Side-chain swaps in a minibinder against tRNA nucleotidyltransferase

The target is tRNA nucleotidyltransferase, or possibly one domain of it: MELKTTIEAKDIIDIIGLLEAEDIDIWLDGGWGVDALLEEQTRLHKDVDVIVHIDNVQKMQCVLERQGFRLASGGAPTNFVLRDEKGREVNVHPVRFDEKGNGIYRMENGEDWVYPREGFTGKGKVDNRRVHCLTAKTQMLCHTGYEPSEKDFNEMKALHQRFGVEYPEQYKNKF

The starting binder is a 72-residue miniprotein: MTPEEQRELTARVERAYRFNAREFRLDEAAIAELTASVAGSIIENPGGDGDDNRNKRIGFLLYLRAQRRLAQ

The site has two main parts. On the target's strands, Tyr105, Met107 and Trp113 form a hydrophobic patch, with the acidic Asp29, Glu108 and Glu111 nearby. The binder's third helix lays Phe60, Leu61 and Leu64 on this patch and meets the acids with lysine and arginines. The second part, covered mainly by the binder's first helix, comprises the target loop from Gly145 to Pro148 and the helical stretch from Glu169 to Lys174. A binder loop leading into the third helix also reaches the target's Ser73.

All the structures here, and every gain, loss or unchanged result, are computational estimates and not measurements. Each design makes one swap in the reference, the best binder so far, which at first is the starting sequence.

The first design carries G48P, in the loop before the third helix, and is predicted to bind more tightly. Glycine only grazes the target's Ser73, Gly74 and Glu108, whereas the proline ring rests against Ser73, Gly74 and Asn79. Elsewhere, the binder's Asp52 no longer sits close to the like-charged Asp47 of the target, and the binder's Asn53 loses its contacts with Asn79. Proline may help both by adding contact surface and by stiffening a glycine-rich loop. This design becomes the reference.

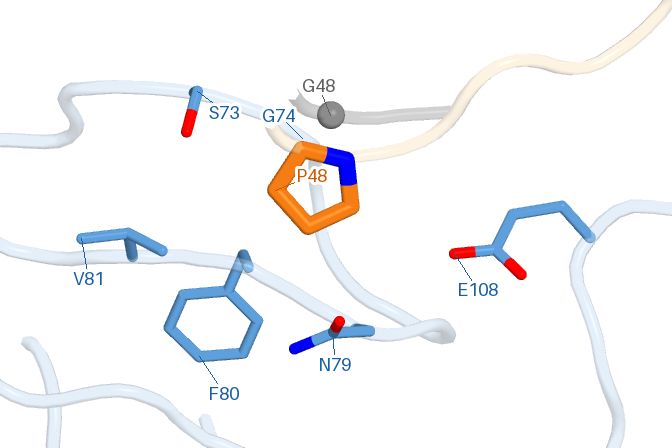
G48P, with the old side chain in gray, the new one in orange, and target residues including Ser73, Gly74 and Asn79 in blue. Dashes in these pictures mark polar contacts in a single prediction; only those that persist from model to model count as bonds in the text.

F60Y, in the third helix, leaves predicted affinity about where it was. Either ring lies against the target's Tyr105, Met107 and Trp113. The added hydroxyl forms a hydrogen bond to the target's Tyr115, while the binder's Lys56 loses its packing against the target's His93. A new hydrogen bond need not be a net gain, since a hydroxyl must give up water to make it. Phe60 stays.

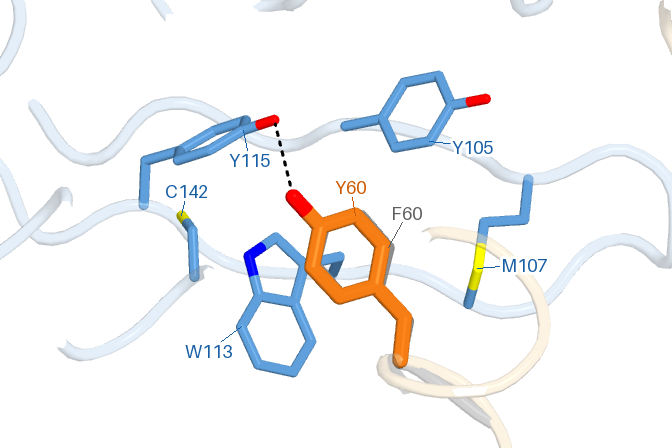
F60Y among the target's Tyr105, Met107, Trp113 and Tyr115.

With F19E, in the first helix, the design comes out behind in the prediction. Phenylalanine nestles against the target's Pro148, Tyr171 and Lys174. Glutamate exchanges all of that for a salt bridge to Lys174, and the binder's neighbouring Asn20 loses its hydrogen bond to the backbone of the target's Gly145. The charge pair apparently cannot repay these losses, and the swap is dropped.

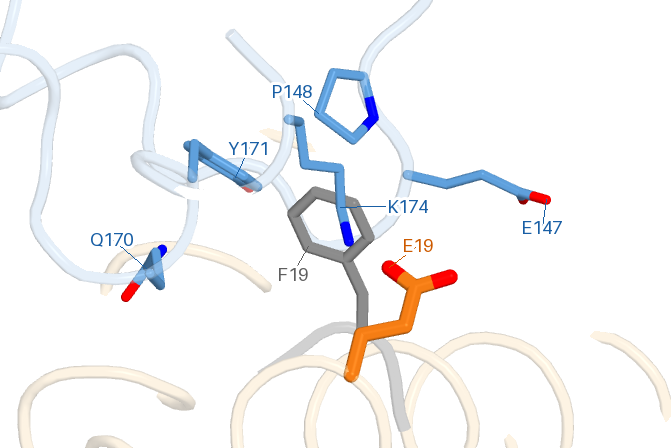
F19E beside the target's Pro148, Tyr171 and Lys174.

The loop swap N45R makes no real difference to predicted binding. Asparagine and arginine both lean on the target's Glu108, and no salt bridge appears even though the charges are now opposite. Putting a base near an acid does not ensure that they pair, and the reference keeps Asn45.

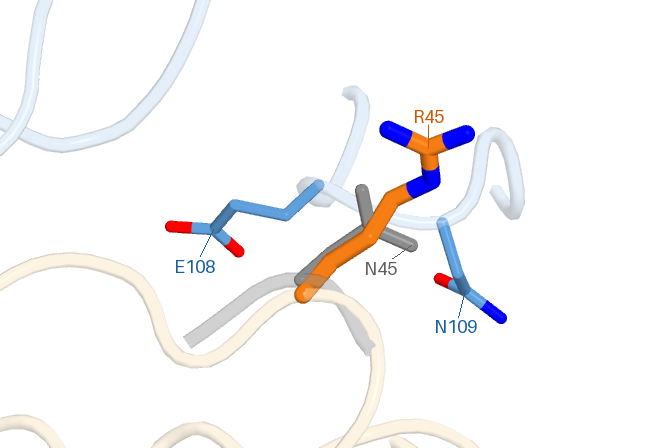
N45R with Glu108 and Asn109 of the target.

Predicted affinity decreases with L64F, in the third helix. Leucine sits against the target's Trp113, but phenylalanine lies against Glu111 instead. The likely reason is that the larger, flat ring does not fit where the branched side chain does, and so trades a hydrophobic partner for a charged one. Leu64 is retained.

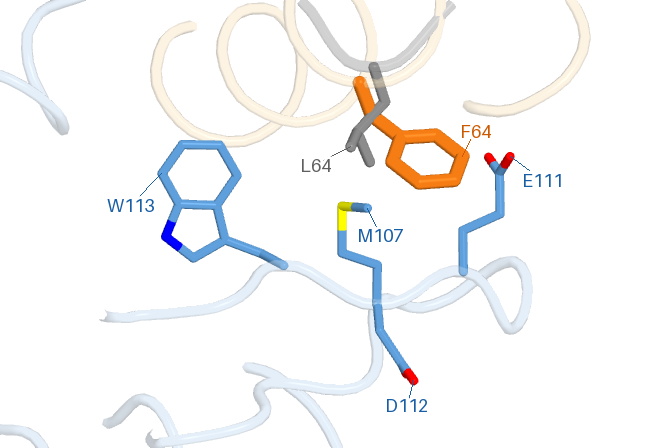
L64F near the target's Met107, Glu111, Asp112 and Trp113.

K56T, earlier in the same helix, comes out level in the prediction. Lysine forms a salt bridge with the target's Asp29 and lies along His93, while the shorter threonine only brushes His93. The binder's Ile58 gains contact with the target's Tyr146, which may offset the loss, or the salt bridge may be worth little to begin with. The reference is unchanged.

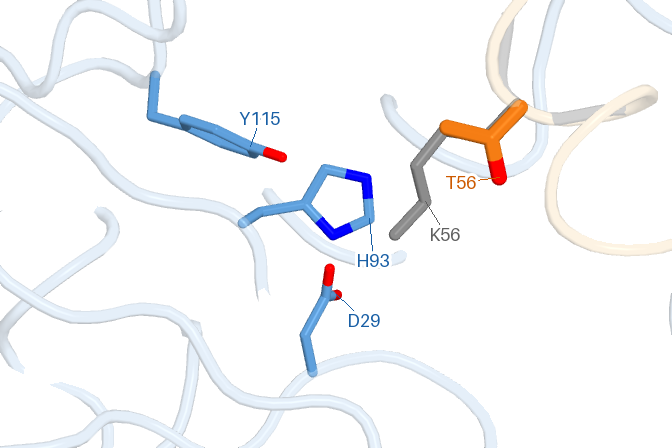
K56T facing the target's Asp29, His93 and Tyr115.

The design with F24Y, in the first helix, is predicted to bind about as well as the reference. Phenylalanine has no lasting contact with the target, and tyrosine just reaches its Gly145 and Gln170. The binder's Asn53 regains a hydrogen bond to the target's Asn79, while the binder's Leu62 loses contact with Gly145. Position 24 seems peripheral to the interface, and the swap is not kept.

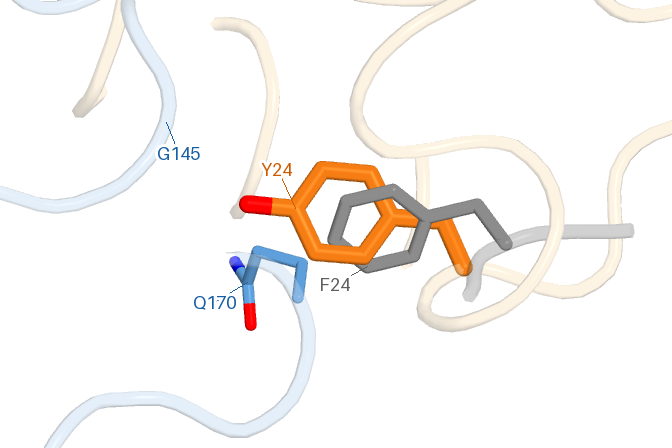
F24Y with the target's Gly145 and Gln170.

Y63W, in the third helix, is neutral in the prediction. Tyrosine touches both Trp113 and Thr144 of the target, and tryptophan keeps only the Trp113 contact. The bigger ring finds no new partner, so Tyr63 remains.

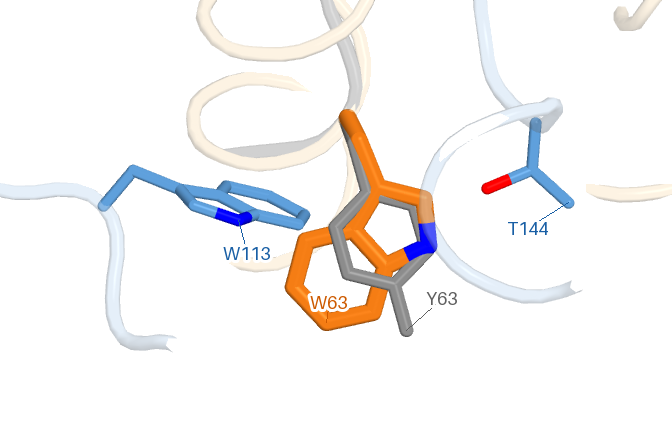
Y63W alongside Trp113 and Thr144 of the target.

In the second helix, S41D has little effect on predicted affinity. Serine scarcely meets the target's Asn109. Aspartate forms a hydrogen bond with it, but also brings a negative charge close to the target's Glu111. The attraction and repulsion plausibly cancel, and the reference keeps serine.

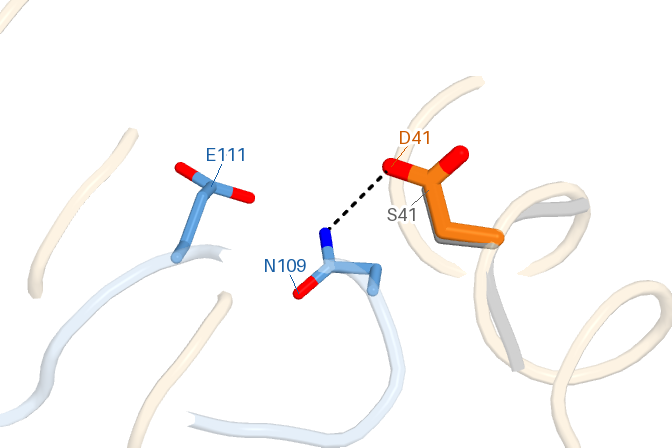
S41D near the target's Asn109 and Glu111.

R57Q, in the third helix, is predicted to improve binding. Arginine lies across the target's Met107 and Glu108 and forms a salt bridge with the latter. Glutamine replaces these contacts with a hydrogen bond to Glu108, and the binder's Asn45 now settles against the target's Asn109. The contacts alone do not clearly explain the gain. One possibility is that a shorter, neutral side chain costs less to immobilize and strip of water while still satisfying the acid. This design, with both G48P and R57Q, becomes the reference.

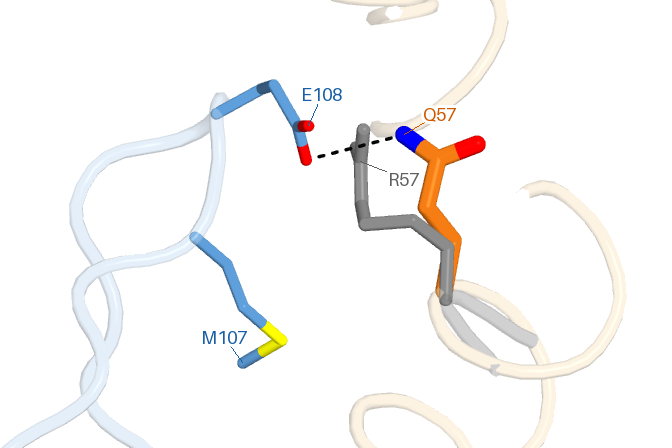
R57Q beside the target's Met107 and Glu108.

Against the new reference, Y63Q yields much the same predicted binding. Glutamine preserves tyrosine's contacts with the target's Trp113 and Thr144 and adds a hydrogen bond to the Thr144 backbone. Taken with the tryptophan design, this suggests that position 63 accepts varied side chains and does not need a ring. The swap is not carried forward.

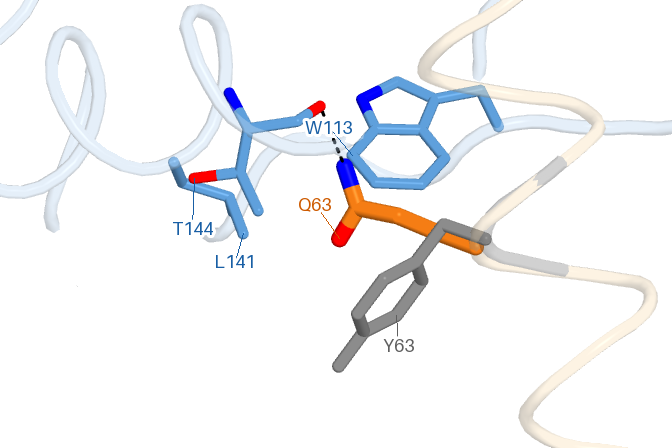
Y63Q with the target's Trp113, Leu141 and Thr144.

K56E reverses a charge in the third helix, and predicted affinity holds steady. In this reference, lysine pairs with the target's Asp29, forms hydrogen bonds to His93 and Tyr115, and rests against His93 and Tyr105. Glutamate keeps only the His93 interactions and puts its negative charge near Asp29. These changes would suggest a penalty, so they do not account for the result. Lys56 stays, although both swaps here imply that its salt bridge is dispensable.

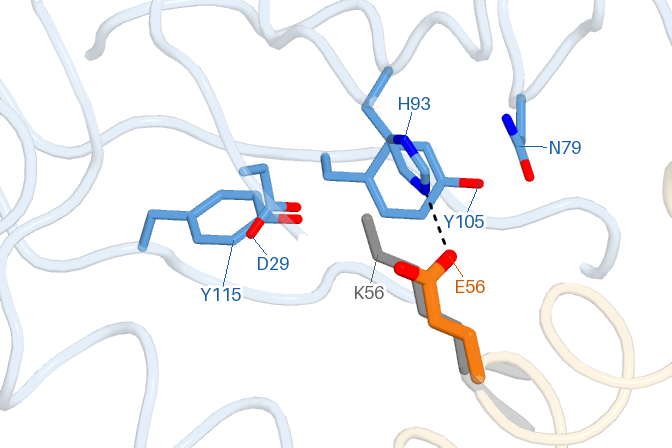
K56E among the target's Asp29, His93, Tyr105 and Tyr115.

Trimming a first-helix side chain with R15A neither improves nor impairs predicted binding. Arginine lies against the target's Glu147 and forms a salt bridge with it, whereas alanine hardly reaches it. Water competes well for charged groups, which may be why the pair contributes so little. The reference retains Arg15.

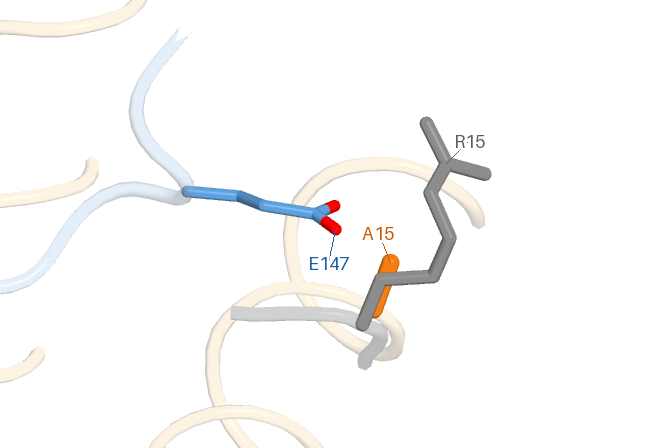
R15A opposite the target's Glu147.

G47Y, in the loop next to the binder's Pro48, is predicted to bind far more weakly. Glycine makes only glancing contact with the target's Gly74 and Glu108, and tyrosine only with Glu108, a difference too small to explain so large a drop. Glycine can adopt backbone angles and fit tight spaces that other residues cannot, so the loop may depend on it for its shape. The swap is discarded.

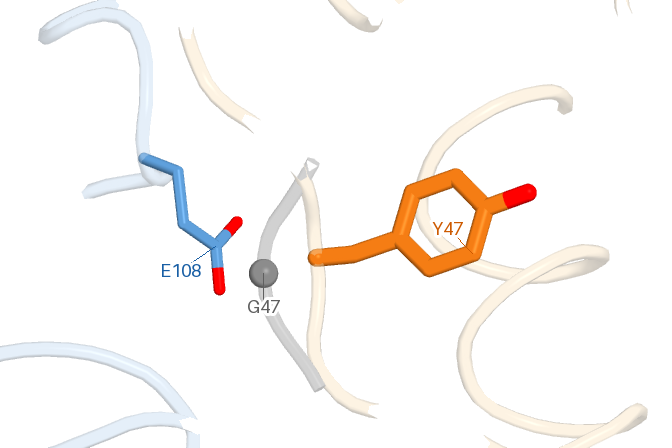
G47Y with Glu108 of the target.

The F19V design comes out roughly even with the reference in the prediction. Valine holds on to the target's Tyr171 but gives up phenylalanine's contacts with Pro148 and Lys174, and the binder's Tyr63 loses touch with the target's Thr144. Since glutamate fared worse here, nonpolar character may matter more at position 19 than size or an aromatic ring. Phe19 remains in place.

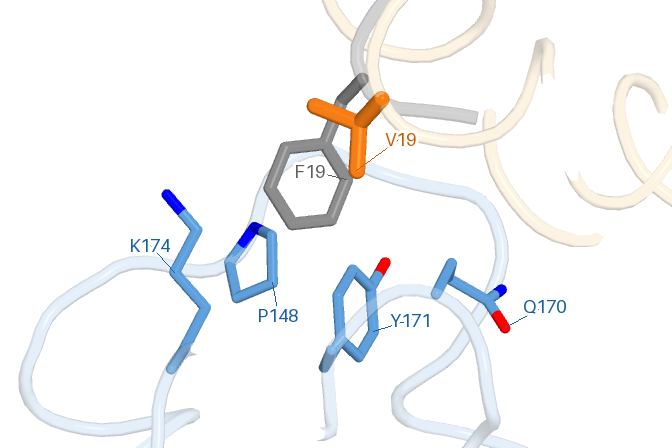
F19V beside the target's Pro148, Tyr171 and Lys174.

L61P puts a proline in the third helix, with no clear change in predicted affinity. Both residues contact the target's Met107. On the binder, Phe19 and Asn20 gain contacts along the target loop from Gly145 to Glu147, while Asn20, Asn45 and Phe60 lose contacts with the target's Gln170, Asn109 and Tyr105, respectively. These scattered changes may balance out. Proline usually strains a helix, so the neutral result deserves caution, and Leu61 stays.

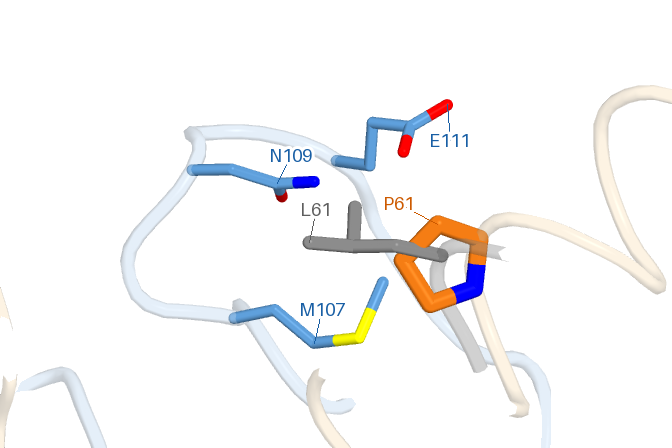
L61P near the target's Met107, Asn109 and Glu111.

A16M, in the first helix, is predicted to impair binding. Alanine sits against the target's Tyr146, and methionine extends to Glu147 as well. However, the binder's Phe19 parts from the target's Pro148, its Asn20 loses the hydrogen bond to the Gly145 backbone, and its Tyr63 leaves Thr144. The longer side chain probably wedges the binder away from this target loop, so alanine is kept.

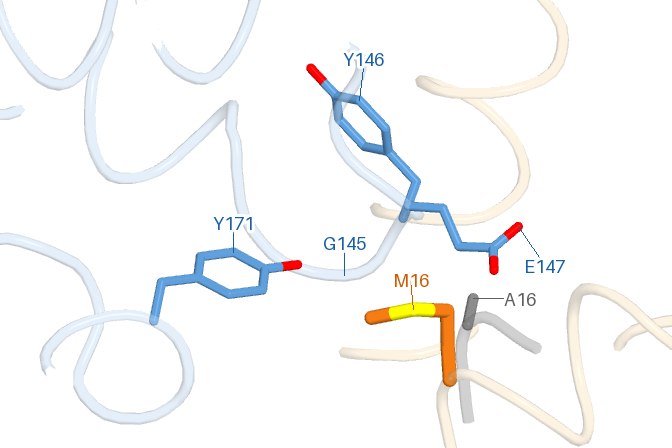
A16M with the target's Gly145, Tyr146, Glu147 and Tyr171.

Predicted binding is essentially unchanged by E23Q, further along the first helix. Glutamate touches the target's Gln170 and forms a hydrogen bond with it, while glutamine rests against Glu169 and Gln170 without that bond. Neither the charge nor the bond appears essential, and the reference stands.

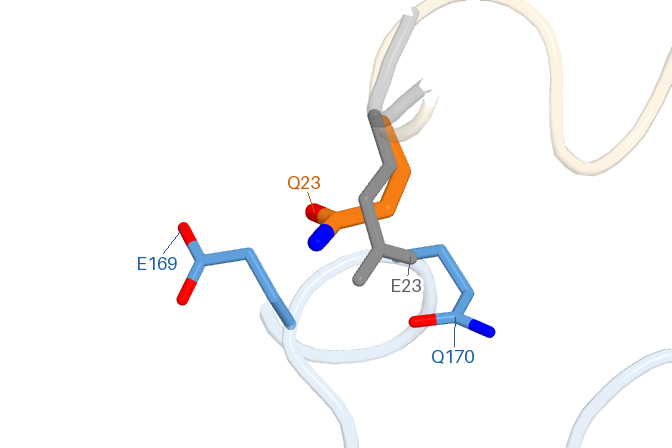
E23Q next to Glu169 and Gln170 of the target.

The best design overall combines G48P and R57Q: MTPEEQRELTARVERAYRFNAREFRLDEAAIAELTASVAGSIIENPGPDGDDNRNKQIGFLLYLRAQRRLAQ

It comes out far ahead of the starting binder in the prediction, and its interface is modelled with confidence.

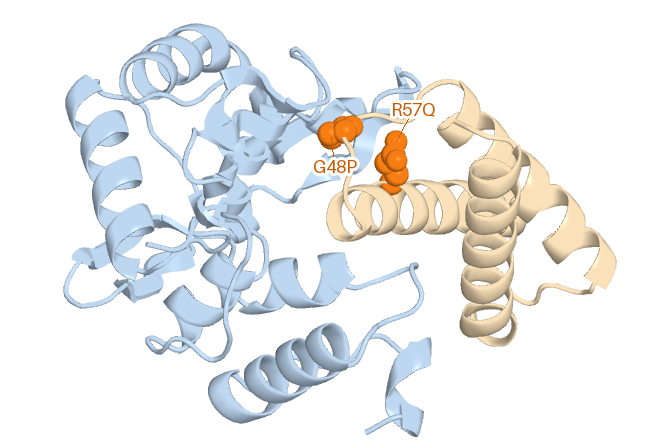
The whole complex, with the target in pale blue, the binder in pale orange, and the binder's Pro48 and Gln57 side chains as orange spheres.

Against this target, the predictions favor a binder that covers the Tyr105, Met107 and Trp113 patch with well-fitted hydrophobic side chains. That means phenylalanine or tyrosine at binder position 60, and leucine in preference to phenylalanine at 64. At 57, facing the target's Glu108, they favor a neutral, hydrogen-bonding glutamine over arginine. In the preceding loop they favor glycine at 47 followed by proline at 48, whose ring in the best design lies against the target's Ser73, Gly74, Asn79, Phe80 and Val81.

On the first helix, the predictions favor a small residue at 16 and a nonpolar one at 19. Both unfavorable swaps there also remove the hydrogen bond from the binder's Asn20 to the target's Gly145 backbone, so it looks worth preserving, though no design tests it alone. Binder positions 15, 23, 24, 41, 45, 56, 61 and 63 tolerate the swaps tried without a predicted gain. The changes to avoid are extra bulk at 16, 47 or 64, and trading the nonpolar contact at 19 for a salt bridge.